# Substitutions in a minibinder against 2-amino-3-carboxymuconate-6-semialdehyde decarboxylase

The target was a bacterial 2-amino-3-carboxymuconate-6-semialdehyde decarboxylase, and the starting design was a 92-residue minibinder.

Target sequence: MQDSYSMSKFFTIDIHTHILPEKIPHFKEKFGYGGFIHLEHHKPCCARMMMDNTFFREIQSNAWNAEVRTKECNLHHVDLQVLSTVPVMFNYWAKPQHTLEIAQFLNDHIAGIVNDFPSRFAGLGTLPMQDEKLAIQELQRCKKIGLKGIQIGSHINDWNLNDEHLFPVFEAVQELDMCVFVHPWDMMGKDKMQKYWLPWLVGMPAESSLAICSMIFGGVFERLPKLRVAFAHGGGAFPSSIGRIEHGFQVRPDLCAIDNKINPKNYLGKFWLDSLVHDEKMLDYIVNLVGADKVALGSDYPFPLGELEPGKLIRSMPYTDDTKKMLLSGSALKWLNMEKI

Starting binder sequence: SDEAAEDAADRARYPGATPAELAQRKARRRLRKAVLRRYNLPPDQEIYLLSQTKEGPGVTKFYYYFYNDDADDDADPDDEDGGFGPKSITLR

Modelled complex:
């Protein structure tokens, strides 16, 4: 009772959650080529995510049903979820107009949930990032329909996040005062990672490290100092590699400092990390590395590699109440730039 | 009146603001005052606006949050005034 009572006193925002529409049009038939996800509902509680005829993942009703999500949020003392699509729905490989159509469908669904449950959900949109013009057009629409930001992959096809093709999109995000959540996808090195779930366990941390380094070394944070970016999974392998990254920058500036002359450590505290590291020592490390105001609770709800009881790790730490308040809500409020009245 | 003075101060502080922007600033001041009064909060209390919905012509429901160290952890979840969770108010 005492522990449960103490834990319930913190307003709690979860910035890393995924949602799908209950029904997804069969886009393969509409567009005339495969690779798109559809859902097969085999029970009222459950659906199979199918890529053409290949099984991808089984999901439960908490992956699409806002009322089920609200009940589970109440159970785990989560006051606000930030909703994003599942990364397999990025579709950067598809024709840009088709990616746009799917993105609009997904974004409208999330916006509808936010409008129906305005005290329980905030939303992030997805964009056809492979096409600058279409991405900016959909970004502007995301702002109009009430989304707070966007979710993007760790790279966009052949473009790392420093690529000049992407800069106008990031510039528009900053101008519209929206936030960015960078989630790993399309993981590198798959040929070496065919066993043990290694694309998720090794590939995703590597992708997050690639994304952070690309934005730092490419000068994106320097050129866009008001851009608010959060990286999934505690920044993946970036925090553990920070010393190697700085040392490389210092000993080979001819290779590392070609687009940005500023030491990469100067950007610690200029971007956010979610809390999803599954380990007390790693959580404490990233909090000390970037500051409590730059680490925000993320759970990967409703997927099983996530934190099954969102916020449990943060709440269990020997932190002051002020630090727990910052990690559970304050950091997220700043990243979302939630309006003060 | 206090409201007229505040309106004048906004026009002076934001000389490039449109009438719509000024109306929104005024609506936000009214909302803040209503929340401060309802919970007897100090004048410098931080209050976050989470969302708003139209409930009818000229009627808006606002969803907001503020840290309240005096909140009752045992409050009924349906009692918006007593708990730690988000709160709402409808203004005309």
């Amino acid at each position: 009772m005492q522990d449960s009572y103490s834990m319930s006193k913190f307003f709690t925002i979860d910035i890393h959650t995924h949602i799908l529409p209950e029904k997804i049009p069969h886009f393969k038939e509409k567009f005339g080529y495969g690779g798109f996800i559809h859902l097969e509902h085999h029970k009222p509680c459950c659906a199979r995510m199918m890529m053409d005829n290949t099984f991808f993942r089984e999901i439960q009703s908490n992956a699409w049903n806002a009322e089920v999500r609200t009940k589970e949020c109440n159970l785990h003392h989560v006051d606000l979820q930030v909703l994003s699509t599942v990364p397999v729905m990025f579709n950067y490989w598809a024709k840009p107009q088709h990616t746009l159509e799917i993105a609009q469908f997904l974004n409208d669904h999330i916006a509808g949930i936010v409008n129906d449950f305005p005290s329980r959900f905030a939303g992030l949109g997805t964009l056809p990032m492979q096409d600058e013009k279409l991405a900016i057009q959909e970004l502007q629409r995301c702002k109009k329909i009430g989304l707070k930001g966007i979710q993007i992959g760790s790279h966009i096809n052949d473009w790392n996040l420093n690529d000049e093709h992407l800069f106008p999109v990031f510039e528009a995000v900053q101008e519209l005062d929206m936030c960015v959540f960078v989630h790993p996808w399309d993981m590198m090195g798959k040929d070496k990672m065919q066993k043990y779930w290694l694309p998720w366990l090794v590939g995703m941390p590597a992708e997050s490290s690639l994304a952070i380094c690309s934005m730092i070394f490419g000068g994106v944070f320097e050129r866009l100092p008001k851009l608010r970016v959060a990286f999934a999974h505690g920044g993946g392998a970036f925090p553990s590699s920070i010393g190697r990254i700085e040392h490389g920058f210092q000993v080979r500036p001819d290779l590392c400092a070609i687009d940005n002359k500023i030491n990469p450590k100067n950007y610690l505290g200029k971007f956010w990390l979610d809390s999803l590291v599954h380990d007390e020592k790693m959580l404490d490390y990233i909090v000390n590395l970037v500051g409590a105001d730059k680490v925000a609770l993320g759970s990967d709800y409703p997927f099983p590699l996530g934190e099954l009881e969102p916020g449990k790790l943060i709440r269990s730490m020997p932190y002051t109440d002020d630090t727990k308040k910052m990690l559970l809500s304050g950091s997220a409020l700043k990243w979302l730039n939630m309006e003060k009245i | 009146s206090d409201e007229a003075a505040e309106d004048a101060a906004d026009r002076a502080r934001y000389p490039g603001a449109t009438p719509a922007e000024l109306a929104q600033r005024k609506a936000r001041r009214r909302l803040r005052k209503a929340v401060l009064r309802r919970y007897n909060l100090p004048p410098d209390q931080e209050i976050y606006l989470l969302s708003q919905t139209k409930e009818g012509p000229g009627v808006t429901k606002f969803y907001y949050y503020f840290y309240n160290d005096d909140a009752d952890d045992d409050a009924d979840p349906d009692d918006e005034d007593g708990g730690f969770g988000p709160k709402s108010i409808t203004l005309r």

The site comprised mainly target loops, including S8 to F11, D79, P118 to R120 and the C-terminal stretch M338 to I341, together with the helical residues K325 and L333. The binder met it with helix 2, strands 1 and 2, and several loops. All structures and binding effects were computed rather than measured, and may be in error.

## Trial 1. I47Y + L50W + S51R + D73F

In the starting binder, loop residues I47 and D73 touched target I341 and Y5, while L50 and S51 of strand 1 touched target M338 and P118. When I47->Y + L50->W + S51->R + D73->F was introduced, predicted binding declined sharply. The variant could not be placed reliably on the target. The larger side chains may have crowded the interface, but their effects were not separable.

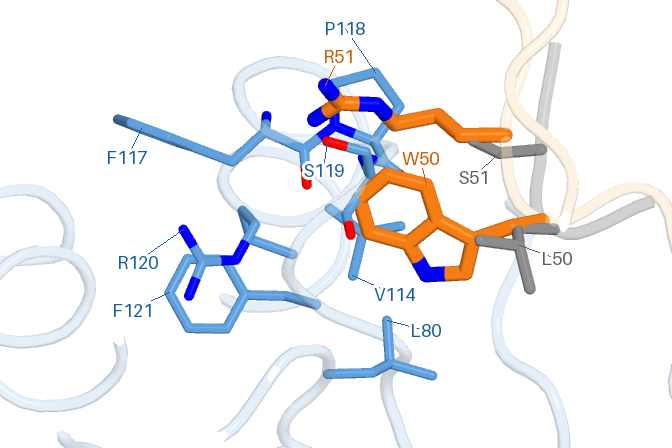
L50->W + S51->R laid onto the earlier pose, with old side chains in gray, new ones in orange and target residues, including P118, S119 and R120, in blue. Only one of the repeated predictions is pictured each time, with dashes for its possible hydrogen bonds; a bond that most other predictions lack is treated as absent in the text.

## Trial 2. T53W + D69W + D73M + D74F

Binder T53, in strand 1, rested on target P118. Loop residues D73 and D74 touched target Y5, and D69 had no consistent partner. With T53->W + D69->W + D73->M + D74->F, the modelled association seemed to deteriorate. No dependable binding mode emerged to show which substitution was responsible.

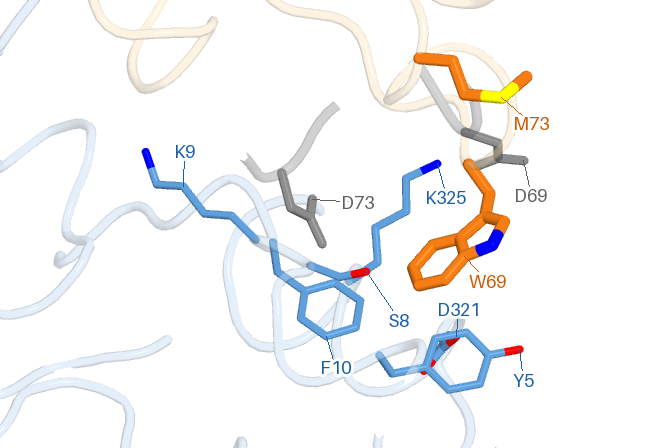
D69->W + D73->M, with target residues including Y5, K9 and K325.

## Trial 3. R13K

Binder R13, in helix 1, made no lasting contact with the target. On making R13->K, predicted affinity held, and the starting design remained the running best. Lysine also stayed unengaged, as might be expected of a charge-preserving exchange outside the interface.

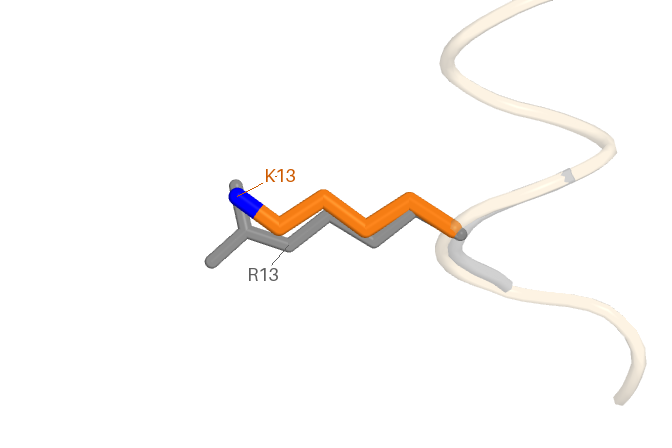
R13->K, with the old binder laid onto the new pose and no target residue near enough to draw.

## Trial 4. I47E

Binder loop residue I47 lay against target I341, and their backbones were hydrogen-bonded. When I47->E was introduced, computed binding declined steeply. The variant had no well-defined pose. Glutamate can form the same backbone bond, so the likely cause was the replacement of a hydrophobic side chain with a charge beside the target isoleucine.

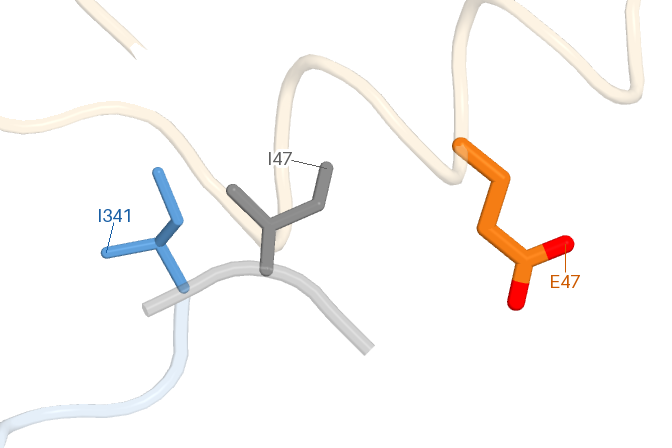
I47->E laid onto the earlier pose, with target I341.

## Trial 5. Y67I

Binder Y67, in the loop after strand 2, leaned on target K325. With Y67->I, the predicted association seemed to weaken. The binder's placement became uncertain. A short, branched side chain may have been unable to replace a flat ring lying along the lysine.

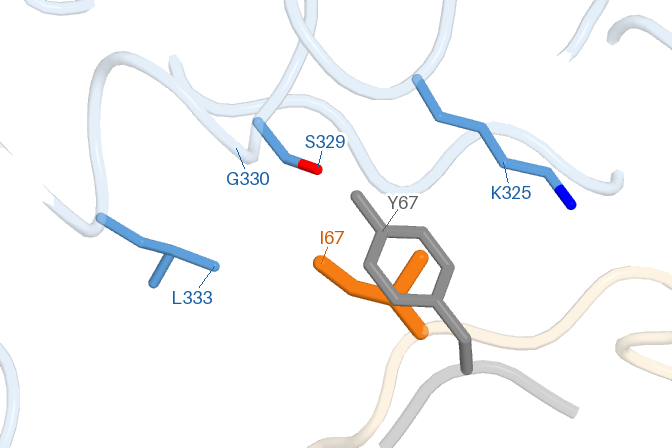
Y67->I, with target K325, S329, G330 and L333.

## Trial 6. L31F

Binder L31, in helix 2, made hydrophobic contact with target I341. On making L31->F, predicted affinity fell. No reliable complex was obtained. Because phenylalanine is also nonpolar, its greater size or rigid shape was the more plausible difficulty.

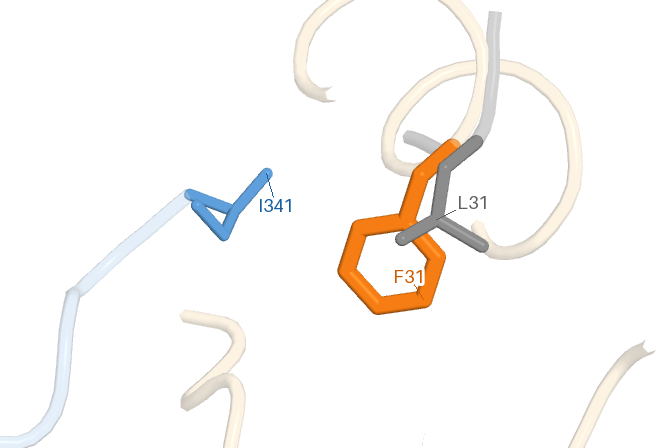
L31->F, with target I341.

## Trial 7. Y48I

Binder Y48, in strand 1, contacted target L333, M338 and K340. When Y48->I was introduced, predicted binding improved, and the variant became the running best.

I48 retained L333 and K340 but gave up M338. Elsewhere, binder E46 settled against its salt-bridge partner, target K340, and binder L50 reached target F11. Isoleucine is compact and suits a β-strand, which may have let this segment sit more snugly.

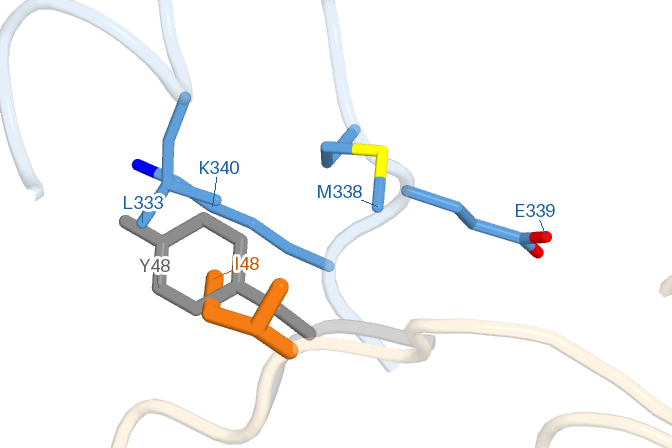
Y48->I, with target L333, M338, E339 and K340.

## Trial 8. Y65F

In the running best, Y65 of strand 2 lay against target F11 and L333. With Y65->F, the modelled association seemed to improve, and the substitution was carried forward.

F65 had the same partners, so the contacts alone did not explain the gain. Removing the hydroxyl may have avoided the cost of burying a polar group in a hydrophobic patch while preserving the ring.

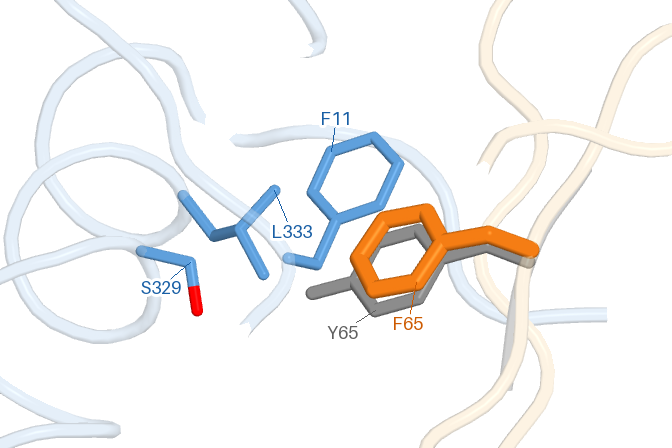
Y65->F, with target F11, S329 and L333.

## Trial 9. Y63L

Binder Y63, also in strand 2, covered target P118 and S119. On making Y63->L, predicted affinity fell sharply. The binder no longer adopted a credible pose. Aromatic rings often stack favorably on proline, and leucine probably could not supply an equivalent surface.

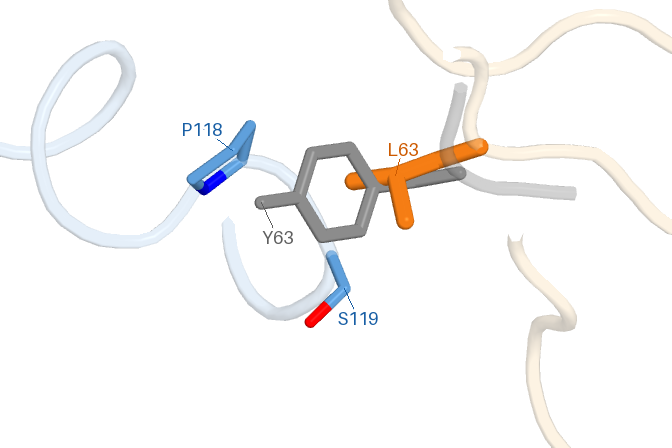
Y63->L, with target P118 and S119.

## Trial 10. L31Q

Binder L31 still rested against target I341. When L31->Q was introduced into the running best, computed binding declined.

Q31 only grazed I341. Binder F62 picked up contact with that residue, while binder P86 lost target F11. Taken with the phenylalanine variant, this suggested that position 31 needed both nonpolar character and approximately the shape of leucine.

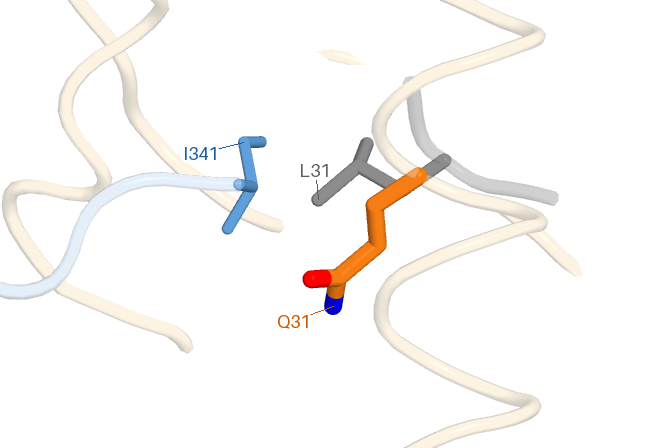
L31->Q, with target I341.

## Trial 11. Y67D

By this stage, binder Y67 both lay along target K325 and hydrogen-bonded to target S329. With Y67->D, the predicted association seemed to deteriorate greatly.

D67 made only a backbone hydrogen bond with K325. Binder L50 and P86 also lost their contacts with target F11 and D79, respectively. Removing the ring apparently loosened the wider interface, and a negative charge near the lysine did not compensate.

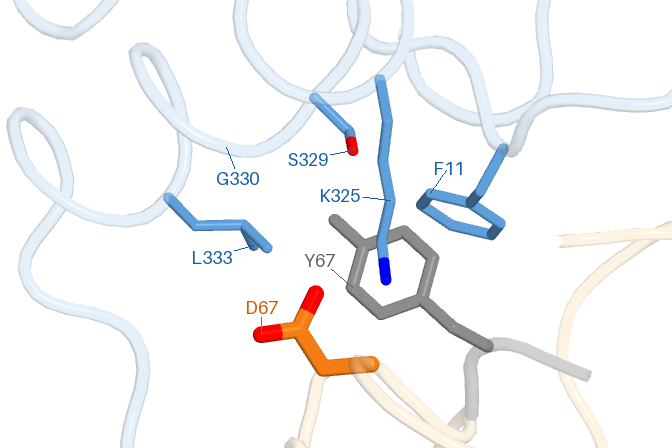
Y67->D, with target residues including F11, K325 and S329.

## Trial 12. G16N + Q24K + S51G + F84V

Binder G16, in a loop, and Q24, in helix 2, had no regular target partners. S51 of strand 1 touched target P118 and hydrogen-bonded to its backbone, and loop residue F84 lay on target S8 and K9. On making G16->N + Q24->K + S51->G + F84->V, predicted affinity rose, and this variant became the running best.

N16 remained unengaged, while K24 and G51 merely brushed target E339 and P118. V84 contacted target K9, F10 and F11. In addition, binder L50 reached target S119, and binder Y67 hydrogen-bonded to the backbone of target F11. A closer fit around F11 may have outweighed the lost serine bond, although no single substitution could be credited.

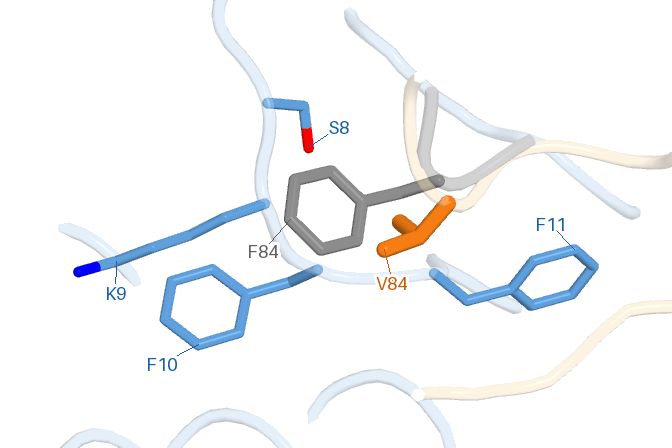
F84->V, with target S8, K9, F10 and F11.

## Trial 13. Y67E

Binder Y67 now lay against target F11 and K325, with hydrogen bonds to the F11 backbone and to target S329. When Y67->E was introduced, modelled binding declined.

E67 formed a backbone hydrogen bond with K325 and touched target L333, but reproduced none of the tyrosine's interactions. Isoleucine, aspartate and glutamate had each fallen short, suggesting that this position depended on the reach and broad face of the phenolic ring.

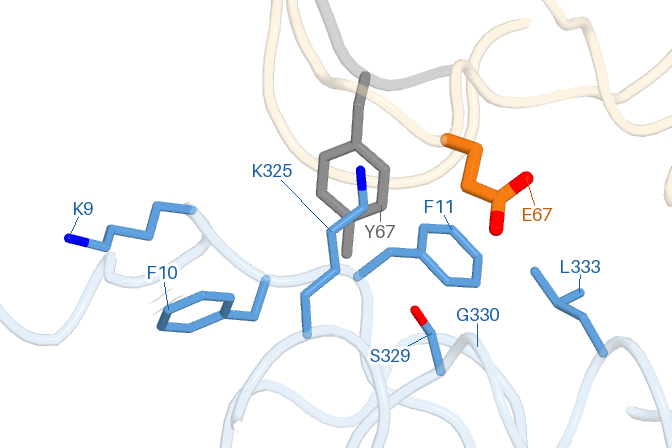
Y67->E, with target residues including F11, K325, S329 and L333.

## Trial 14. L49F

Binder L49, in strand 1, paired backbone to backbone with target E339 and touched both E339 and I341. With L49->F, the predicted association seemed to hold, and the running best kept leucine.

F49 preserved these interactions, and binder R28 gained contact with target I341. The tolerance may have reflected a backbone bond available to either residue, with enough room for the larger nonpolar side chain.

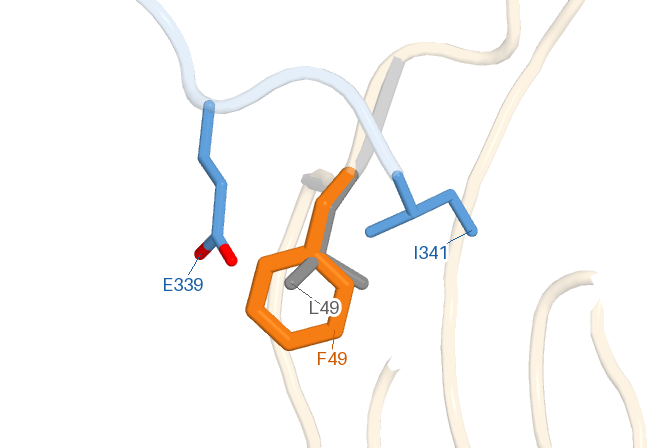
L49->F, with target E339 and I341.

## Trial 15. R28I + L50F + F65Q + G85K

Binder R28, in helix 2, formed a salt bridge with target E339. Strand residues L50 and F65 shared target F11 and also touched target S119 and L333, respectively, while loop residue G85 skimmed target F11 and D79. On making R28->I + L50->F + F65->Q + G85->K, predicted affinity fell steeply.

No trustworthy pose remained. Loss of the salt bridge, a polar group in the hydrophobic patch and crowding near F11 were all possible causes that this trial could not distinguish.

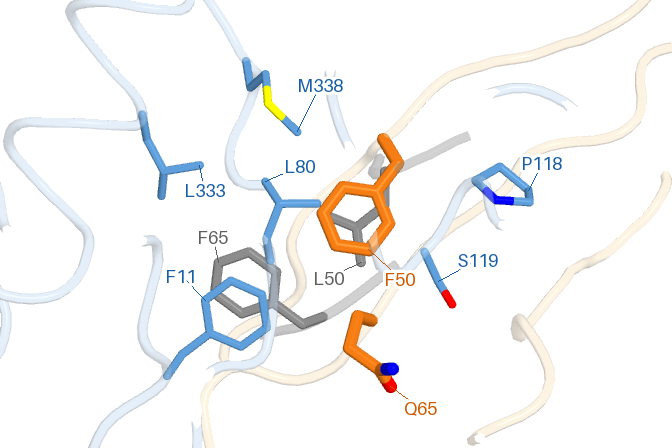
L50->F + F65->Q, with target residues including F11, S119, L333 and M338.

## The final design and what the target favors

The best design overall came from trial 12 and carried G16->N + Q24->K + Y48->I + S51->G + Y65->F + F84->V. It was predicted to bind far better than the start, and its interface was modelled with confidence.

Final binder sequence: SDEAAEDAADRARYPNATPAELAKRKARRRLRKAVLRRYNLPPDQEIILLGQTKEGPGVTKFYYFFYNDDADDDADPDDEDGGVGPKSITLR

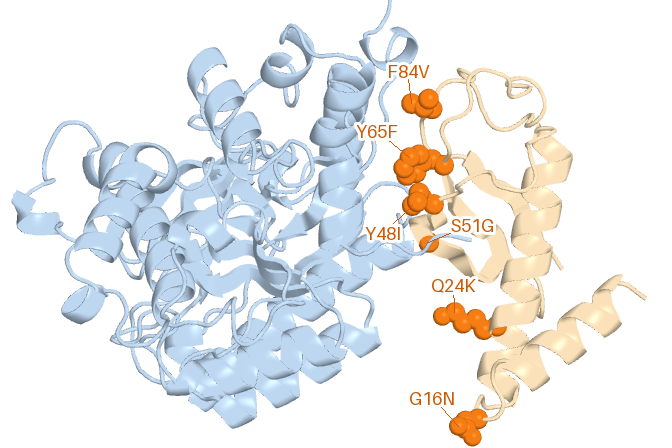
The final complex, with the target in pale blue, the binder in pale orange and side chains that differ from the start as orange spheres.

At the target's C-terminal stretch, the predictions favored backbone pairing through binder positions 47 and 49, with binder L31, I47 and L49 gathered around target I341. Position 49 also accepted phenylalanine. Binder R28 and E46 formed salt bridges with target E339 and K340, and binder R32 bonded to the I341 backbone, although none of these charged binder residues was varied alone.

Around target F11 and L333, the predictions favored isoleucine at binder position 48 and phenylalanine at 65, each over tyrosine, with binder L50, V84 and P86 adding nonpolar contact. Tyrosine was preferred at 63, against target P118 and S119, and at 67, among target F11, K325 and S329.

The predictions argued against a negative charge at 47 or 67, a bulkier or polar residue at 31, loss of the ring at 63 or 67, and the addition of several large side chains at once.